# Shaping a minibinder against a DUF2513 protein

The target, a DUF2513 domain-containing protein from Cyanophyceae: MKRDMELVRKILLKIEESNTYDEPIDIEIEGYTQSSINFHVAIMKQGGLVELFGNPIATFDSSTSYFPSRLTWQGCEFLDASRNENVWQRALKTIKEKGGGVAFEVIKALLIQYAKEELSISSR

The starting design, a helical minibinder of 89 residues: VDEEFLRRLFIEVVAQNWKFLERQIDRKFPKYDRKERARILKKFLLWLAKNKNFHLTFRRNIANGKRSRADIILLLAIGFREFYREFVQ

Predicted complex (target, then binder):
């Protein structure tokens, strides 16, 4: 499965909208399979964007499911940076120009950097 | 694990997690009034008690050591996901 950055953004939004922090959040997004969502939640935990509720657990078909419980600080910054359409499109364009194969930490850094530039905070 | 152990565990699980179960109903059925949501919650509990795939999933996870409070809540969340899919088609 390939990493889909639009799905990453949508998952972060769903977690924020849940208004919970200590319950499992069942993520359902139109147009995405549960398998794809589950894969993304797992790698988003590895990337430090989300915390899981409890430990991964086996579902009806014996596959492992990952339930987020909340965003991390970095997840909040990632989501906030991605809300600004200019910041988001700049990051996606940069990723596309690099062939879409940049490291996840680079993507996080780009969003944070571009968000700071949009707010005129960093060097002033 | 024997049937009596599973029965006692199930009763405790429902009693200890009643508020979580109510919140799941409230989130997925916001257009229903309180009486209707209570009826749906009763249907969900009966479904949990009868659903063979849920019982298999529950037993498998318990046998693998998934017995913490968080593990139990996750099993209920998995059960509710499947109930909701059947309920809405």
């Amino acid at each position: 499965m390939k990493r889909d950055m639009e799905l990453v953004r949508k998952i972060l939004l769903k977690i924020e909208e849940s208004n919970t922090y200590d319950e499992p959040i069942d993520i359902e997004i139109e147009g995405y399979t549960q398998s794809s969502i589950n894969f993304h939640v797992a790698i988003m935990k590895q990337g430090g964007l989300v915390e899981l509720f409890g430990n991964p657990i086996a579902t009806f078909d014996s596959s492992t499911s990952y339930f987020p419980s909340r965003l991390t600080w970095q997840g909040c910054e990632f989501l906030d940076a991605s809300r600004n359409e200019n910041v988001w499109q700049r990051a996606l364009k940069t990723i596309k120009e690099k062939g879409g194969g940049v490291a996840f930490e680079v993507i996080k850094a780009l969003l944070i950097q571009y968000a700071k530039e949009e707010l005129s905070i960093s060097s002033r | 694990v024997d049937e009596e152990f599973l029965r006692r565990l199930f009763i405790e699980v429902v009693a200890q997690n009643w508020k979580f179960l109510e919140r799941q109903i409230d989130r997925k059925f916001p257009k229903y009034d309180r009486k209707e949501r209570a009826r749906i919650l009763k249907k969900f509990l009966l479904w949990l008690a009868k659903n063979k795939n849920f019982h298999l999933t529950f037993r498998r996870n318990i046998a693998n050591g998934k017995r913490s409070r968080a593990d139990i809540i996750l099993l209920l969340a998995i059960g509710f996901r499947e109930f909701y899919r059947e309920f809405v088609q």

On the target, strand and loop residues Pro24, Phe53, Ile57, Thr59, Phe60 and Phe67 offer a largely nonpolar surface, bordered by acidic Asp22, Glu23, Asp26 and Glu28. The binder meets this site mainly with helices 1, 3 and 4.

All structures and outcomes here come from computational prediction, and none is measured. Each design is compared with its parent, the best design so far, which is initially the starting sequence. Replacements are always in the binder.

## 1. Ala70 to Val, Leu75 to Ala, Arg81 to Phe

The modelled interaction gets much weaker, and the binder cannot be placed reliably. In the parent, Ala70 touches target Phe53, Leu75 touches target Ile57, and Arg81 forms a salt bridge with target Asp26. Phenylalanine cannot supply that charge, although the other replacements may also contribute.

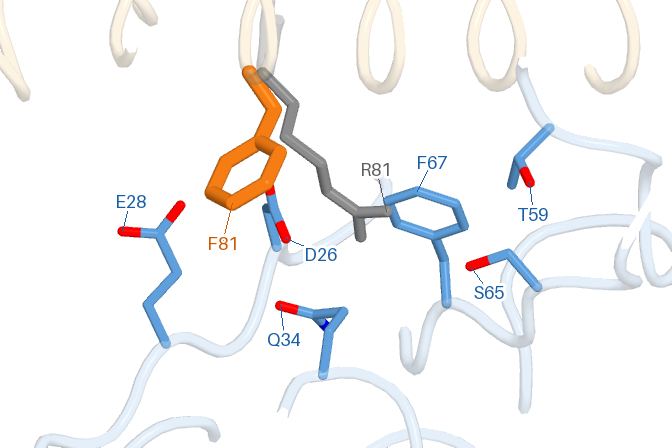
Arg81 (gray) to Phe (orange), laid onto the parent's pose, with target Asp26, Glu28 and Phe67 in blue. These views use one predicted model apiece and draw its polar contacts as dashes; the text goes by what most predictions agree on, which may be fewer bonds.

## 2. Gln24 to Phe, Lys66 to Arg, Arg81 to Ala

These replacements greatly weaken the modelled interaction, leaving no dependable pose. The parent's Gln24 only grazes target Glu23, while its Lys66 hydrogen-bonds to the backbone of target Pro56. Alanine removes both the charge and the reach of binder Arg81, making that loss a plausible cause.

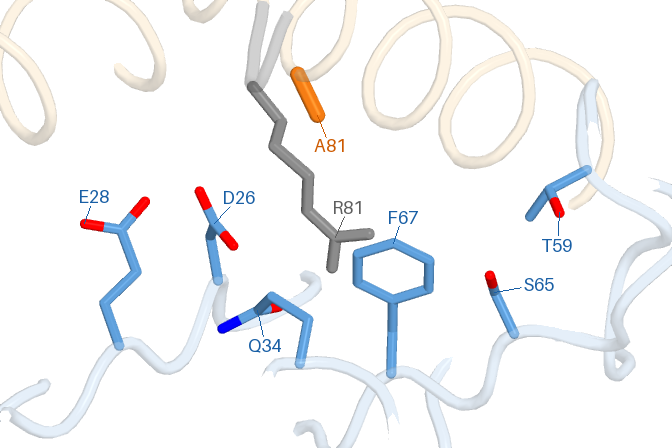
Arg81 to Ala beside target Asp26, Gln34 and Phe67.

## 3. Asn53 to Glu, Ile78 to Leu

The modelled interaction weakens. Binder Glu53 still rests on target Phe60, but Leu78 meets target Ile57 instead of Phe67, perhaps because leucine branches farther from the backbone. Binder Trp47, Arg60 and Asn61 also lose their contacts.

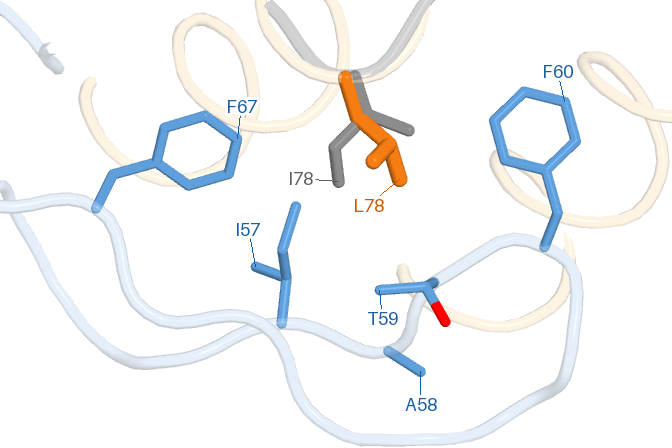
Ile78 to Leu among target Ile57, Thr59, Phe60 and Phe67.

## 4. Phe20 to Leu, Thr57 to Tyr

The result is a far weaker modelled interaction, with an uncertain pose. The parent's Phe20 lies against target Glu23 and Pro24, and its Thr57 against target Thr59 and Phe60. One side chain shrinks while the other grows, and this design cannot separate their effects.

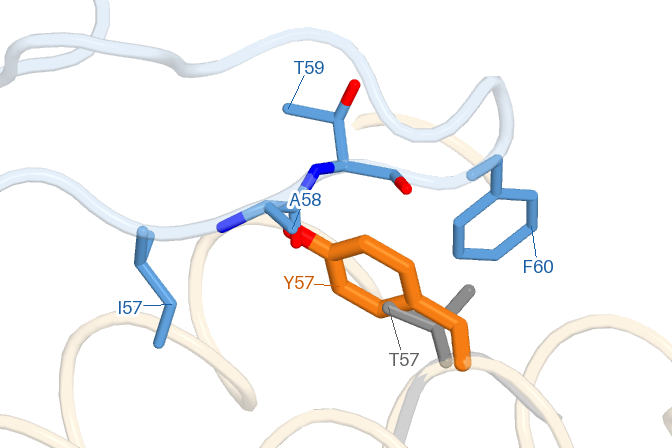
Thr57 to Tyr, laid onto the parent's pose, beside target Ile57 through Phe60.

## 5. Thr57 to Tyr, Ala70 to Glu

The modelled interaction gets stronger, and this design becomes the parent. Binder Tyr57 keeps the packing against target Thr59 and Phe60, extends it to Ala58, and hydrogen-bonds to that residue's backbone. Binder Glu70 touches target Gly54 as well as Phe53. Either longer side chain may help, even though binder Trp47, Arg60 and Asn61 lose contacts. Since Tyr57 is accommodated here, suspicion in design 4 shifts to Leu20.

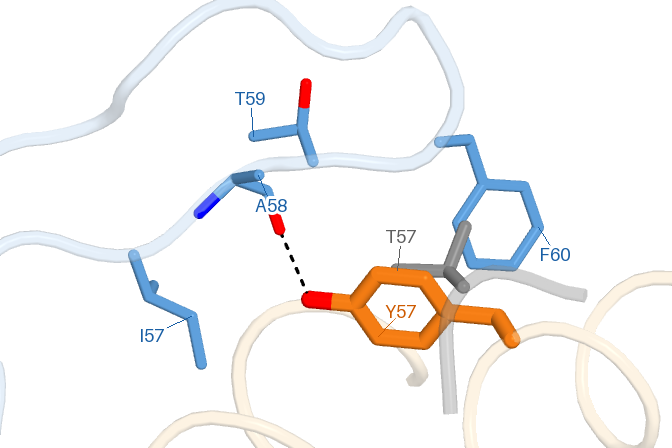
Thr57 to Tyr alongside target Ala58, Thr59 and Phe60.

## 6. Phe20 to Leu, Val88 to Tyr

This pair makes the modelled interaction much weaker, and no reliable arrangement emerges. The parent's Val88 has no consistent contact with the target, so the likelier cause is removal of the ring that covers target Glu23 and Pro24.

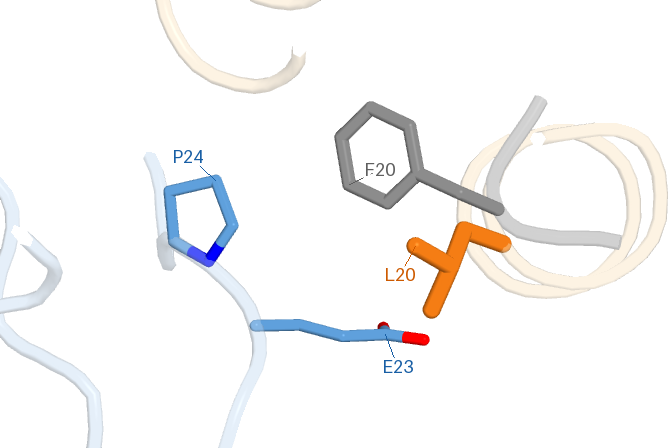
Phe20 to Leu, laid onto the parent's pose, with target Glu23 and Pro24.

## 7. Arg27 to Ala, Arg81 to Gln

The modelled interaction weakens sharply, and the binder's position becomes uncertain. In the parent, Arg27 pairs with target Glu23, while Arg81 pairs with target Asp26 and hydrogen-bonds to target Ser65. Glutamine can donate hydrogen bonds, but neither new residue is charged, suggesting that the acidic border needs positive partners.

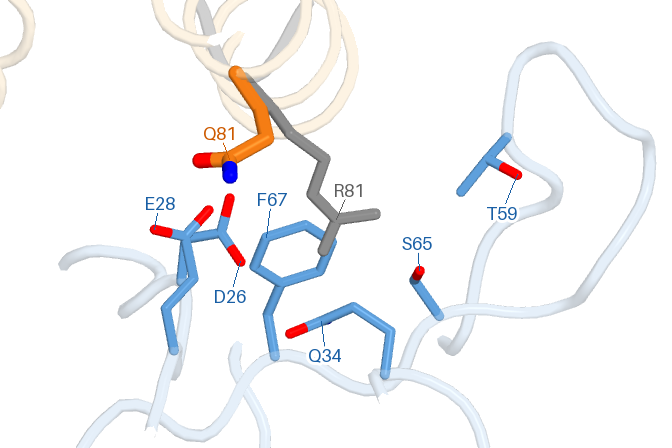
Arg81 to Gln, laid onto the parent's pose, near target Asp26, Ser65 and Phe67.

## 8. Phe20 to Leu, Phe58 to Leu

A much weaker modelled interaction follows, without a trustworthy pose. Binder Phe58 makes no lasting target contact, though it might support the fold. Losing the binder's aromatic ring against target Pro24 again offers the simpler explanation.

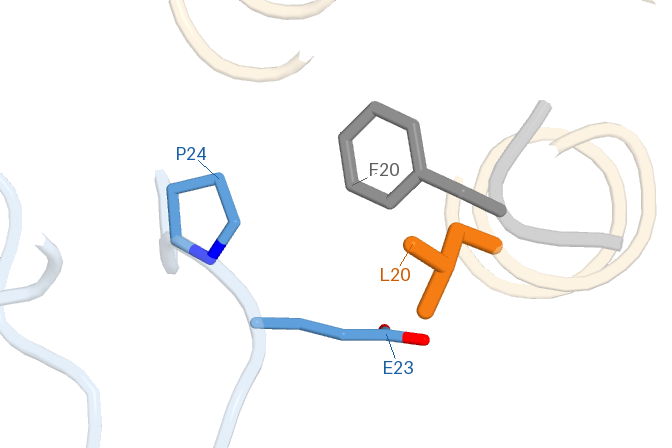
Phe20 to Leu, overlaid on the parent's pose, facing target Glu23 and Pro24.

## 9. Phe20 to Val, Arg81 to Trp

The modelled interaction is far weaker, and the prediction settles on no convincing placement. Valine has less reach toward target Pro24 than phenylalanine, and tryptophan cannot replace the salt bridge to target Asp26. Either loss could account for the result.

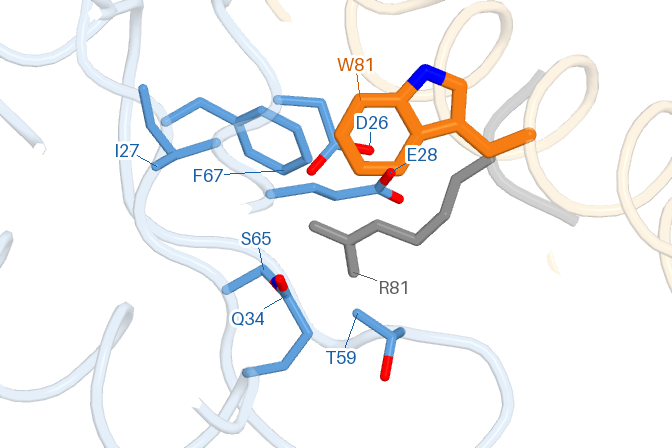
Arg81 to Trp, laid onto the parent's pose, near target Asp26, Ser65 and Phe67.

## 10. Arg27 to Lys, Asn61 to Phe, Glu70 to Ser

Together these weaken the modelled interaction. Binder Lys27 preserves the salt bridge to target Glu23, while Ser70 keeps target Phe53 but loses Gly54. Binder Phe61 and Ile78 now press against target Ile57, and binder Leu75 loses it. Packing is redistributed, with no clear single cause for the decline.

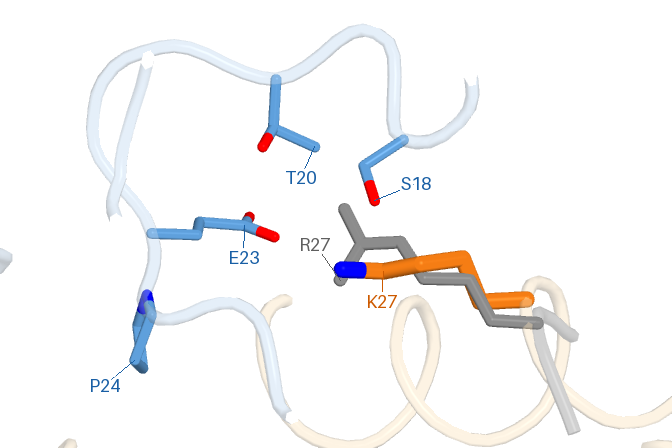
Arg27 to Lys near target Ser18, Thr20, Glu23 and Pro24.

## 11. Glu82 to Ala, Tyr84 to Trp

The modelled interaction gets weaker. Binder Ala82 still touches target Phe60, and position 84 stays out of steady contact. Elsewhere, binder Lys28 gains a salt bridge to target Asp26 and binder Arg81 meets target Phe67, while binder Glu70 loses target Gly54. These contacts do not readily explain the outcome.

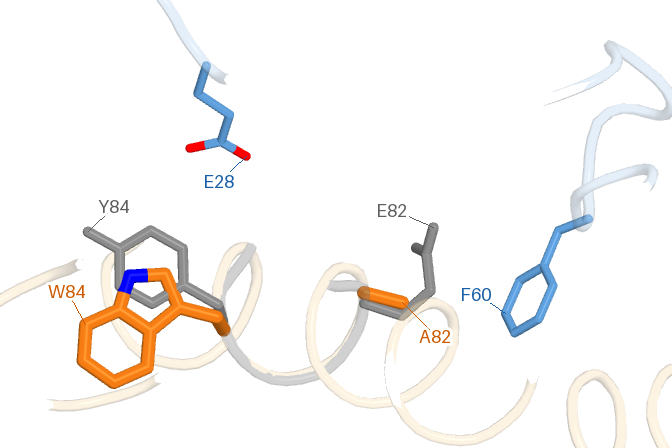
Glu82 to Ala and Tyr84 to Trp with target Glu28 and Phe60.

## 12. Ile78 to Thr, Arg85 to Glu

The modelled interaction becomes much weaker, and the binder adopts a different pose. Its Ile78 sits against target Thr59, Phe60 and Phe67 in the parent, whereas the smaller, polar Thr78 only skims the surface. Binder Glu85 loses a marginal contact with target Gln34, and its negative charge may also be unwelcome at this acidic site.

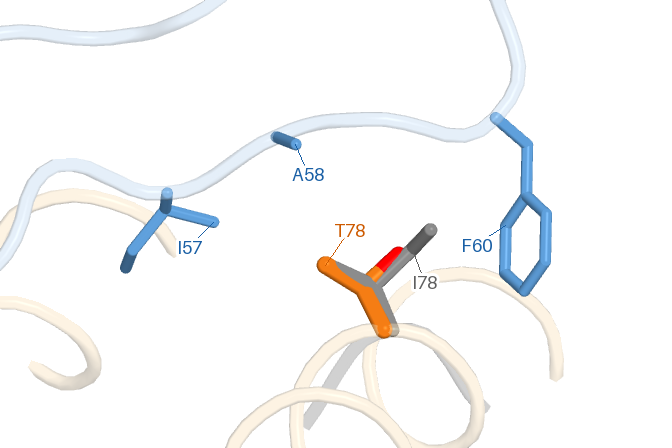
Ile78 to Thr, with the parent laid onto the new pose, near target Ile57, Ala58 and Phe60.

## 13. Lys28 to Arg, Tyr57 to His, Asn61 to Gln

The modelled interaction is essentially unchanged, so the parent stays. Binder Arg28 retains the salt bridge to target Glu28, and Gln61 remains peripheral. Binder His57 reproduces tyrosine's packing and its hydrogen bond to the backbone of target Ala58. Each replacement appears to conserve the chemistry its position uses.

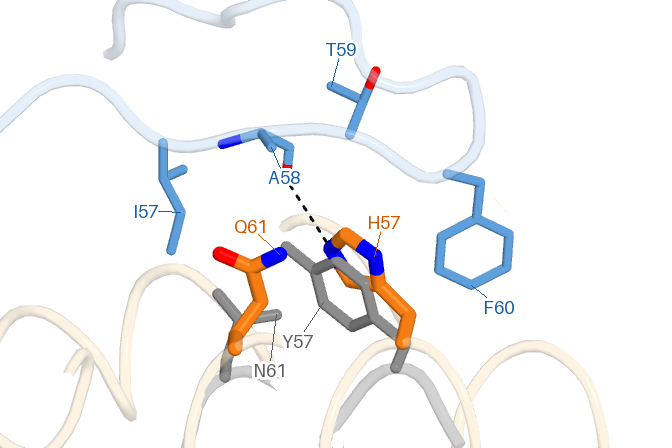
Tyr57 to His and Asn61 to Gln beside target Ile57 through Phe60.

## 14. Leu41 to Tyr, Lys50 to Glu, Tyr84 to Lys

These replacements strengthen the modelled interaction, and all pass into the new parent. Binder Lys84 forms salt bridges with target Asp26 and Glu28, where tyrosine has no regular partner. Binder Ala77 and Arg81 also gain packing against target Phe67, and binder Ile78 against target Ile57. Positions 41 and 50 remain without steady target contacts, so Lys84 is the likeliest contributor, though it is not tested alone.

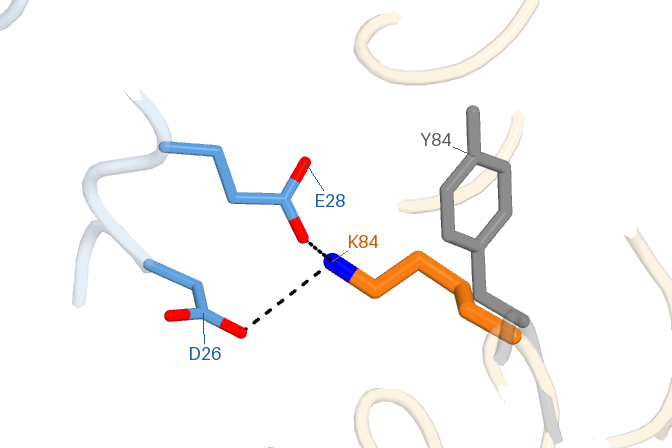
Tyr84 to Lys with target Asp26 and Glu28.

## 15. Phe54 to Lys, Leu74 to Met, Ile78 to Arg

The modelled interaction weakens greatly, leaving the pose unresolved. The parent's Phe54 and Ile78 both contact target Phe60, and its Leu74 nestles among target Pro24, Phe53, Ile57 and Phe67. Charges placed against this nonpolar surface would probably shed water with little compensation.

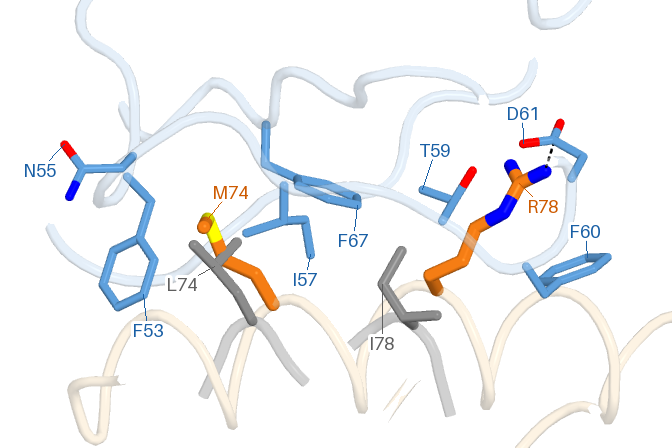
Leu74 to Met and Ile78 to Arg among target Phe53, Ile57, Phe60 and Phe67.

## 16. Val14 to Ile, Asn17 to Arg, Phe20 to Leu

Here the modelled interaction is far weaker. Binder positions 14 and 17 have no persistent target contact before or after. Binder Leu20 still reaches target Glu23 but loses Pro24. Aromatic rings pack well against proline, which may explain why every design carrying Leu20 fares poorly.

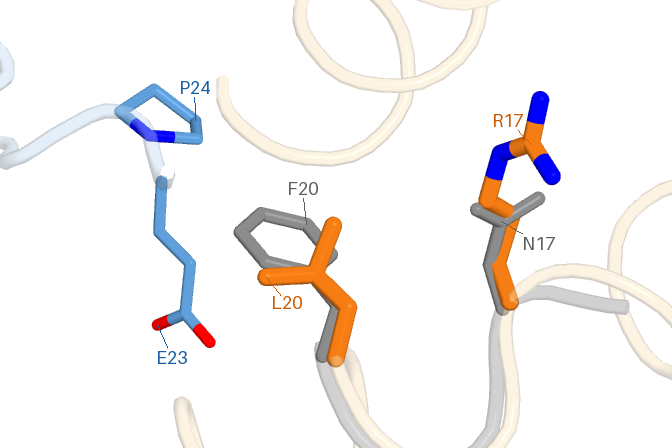
Phe20 to Leu and Asn17 to Arg near target Glu23 and Pro24.

## 17. Asp2 to Ser, Arg39 to Glu

The modelled interaction holds about level, and the parent is retained. Neither binder position engages the target consistently in either design, which probably explains why these charge changes matter so little.

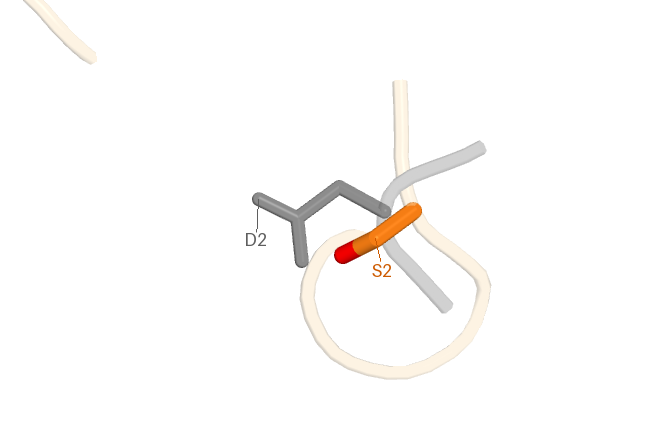
Asp2 to Ser, with no target residue near enough to draw.

## 18. Arg23 to Tyr, Gln24 to Thr, Leu74 to Tyr

A large weakening of the modelled interaction results. Binder Tyr23 loses the salt bridge to target Glu23, and Thr24 gives up only glancing contacts. Binder Tyr74 reaches target Asn55 and Pro56 and hydrogen-bonds to the backbone of target Ser65, but leaves Pro24. Binder Lys28 also trades its salt bridge with target Glu28 for contacts with Asp26. The new contacts apparently fail to offset the losses.

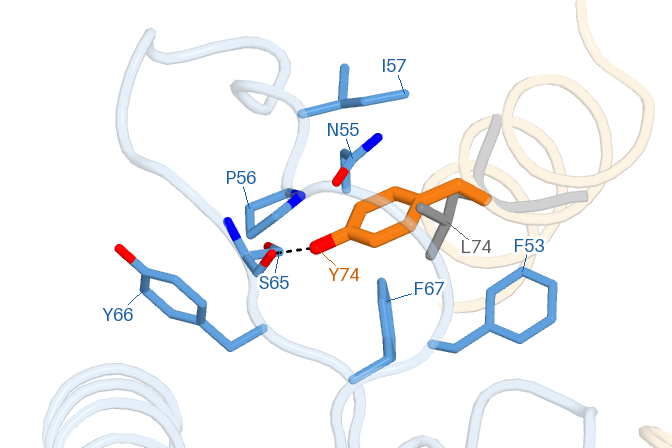
Leu74 to Tyr among target Phe53, Asn55, Pro56, Ile57, Ser65 and Phe67.

## 19. Phe20 to Met, Tyr57 to Phe, Leu74 to Gln

The modelled interaction gets much weaker. Binder Met20 loses steady contact, Phe57 lacks the hydroxyl for bonding to target Ala58, and polar Gln74 merely brushes target Phe60. Salt bridges from binder Lys28 to target Glu28 and from binder Lys84 to target Asp26 also disappear. The disruption is too broad to assign to one replacement.

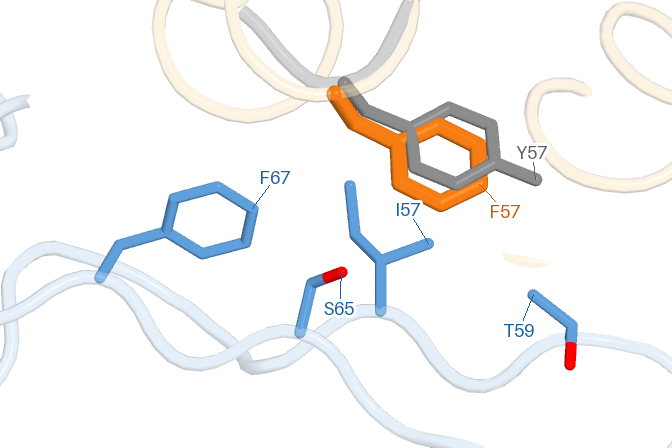
Tyr57 to Phe, with the parent laid onto the new pose, near target Ile57, Thr59, Ser65 and Phe67.

## The final design and what the target favors

The best overall is design 14: VDEEFLRRLFIEVVAQNWKFLERQIDRKFPKYDRKERARIYKKFLLWLAENKNFHLYFRRNIANGKRSREDIILLLAIGFREFKREFVQ

It carries Tyr57 and Glu70 from design 5, together with Tyr41, Glu50 and Lys84. Its modelled interaction is far stronger than that of the starting design, and its interface is predicted with confidence.

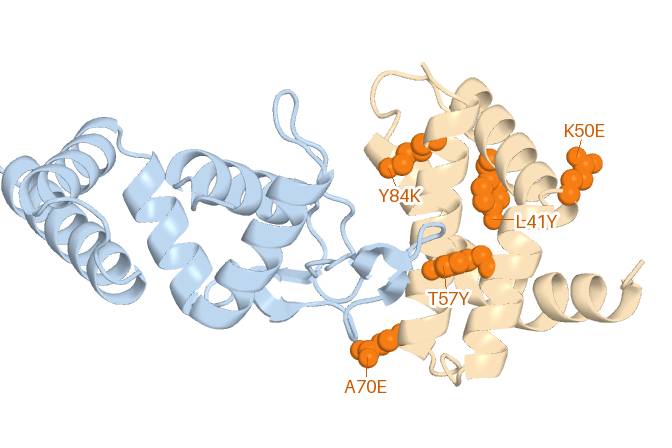
The final complex, with the target pale blue, the binder pale orange and side chains that differ from the start as orange spheres.

The predictions favor a nonpolar center with a positive border, though each preference is inferred from replacements made in groups. In the center, they favor binder Phe20 against target Pro24, and aliphatic Leu74 and Ile78 across target Phe53, Ile57, Phe60 and Phe67, with binder Phe54 alongside. Binder position 57 suits a ring that can hydrogen-bond to the backbone of target Ala58, either tyrosine or histidine.

Along the border, the favored arrangement pairs binder Arg23 and Arg27 with target Glu23, and binder Lys28, Arg81 and Lys84 with the patch formed by target Asp26 and Glu28. Arginine also appears acceptable at position 28. Binder Glu70 is a less certain asset, since it packs against target Phe53 and Gly54 but lies near the like charge of target Asp22, which pairs with binder Arg69.

The predictions argue against removing the ring at binder position 20, placing polar, charged or much bulkier side chains at 74 and 78, and neutralizing the arginines that face the target's acidic residues.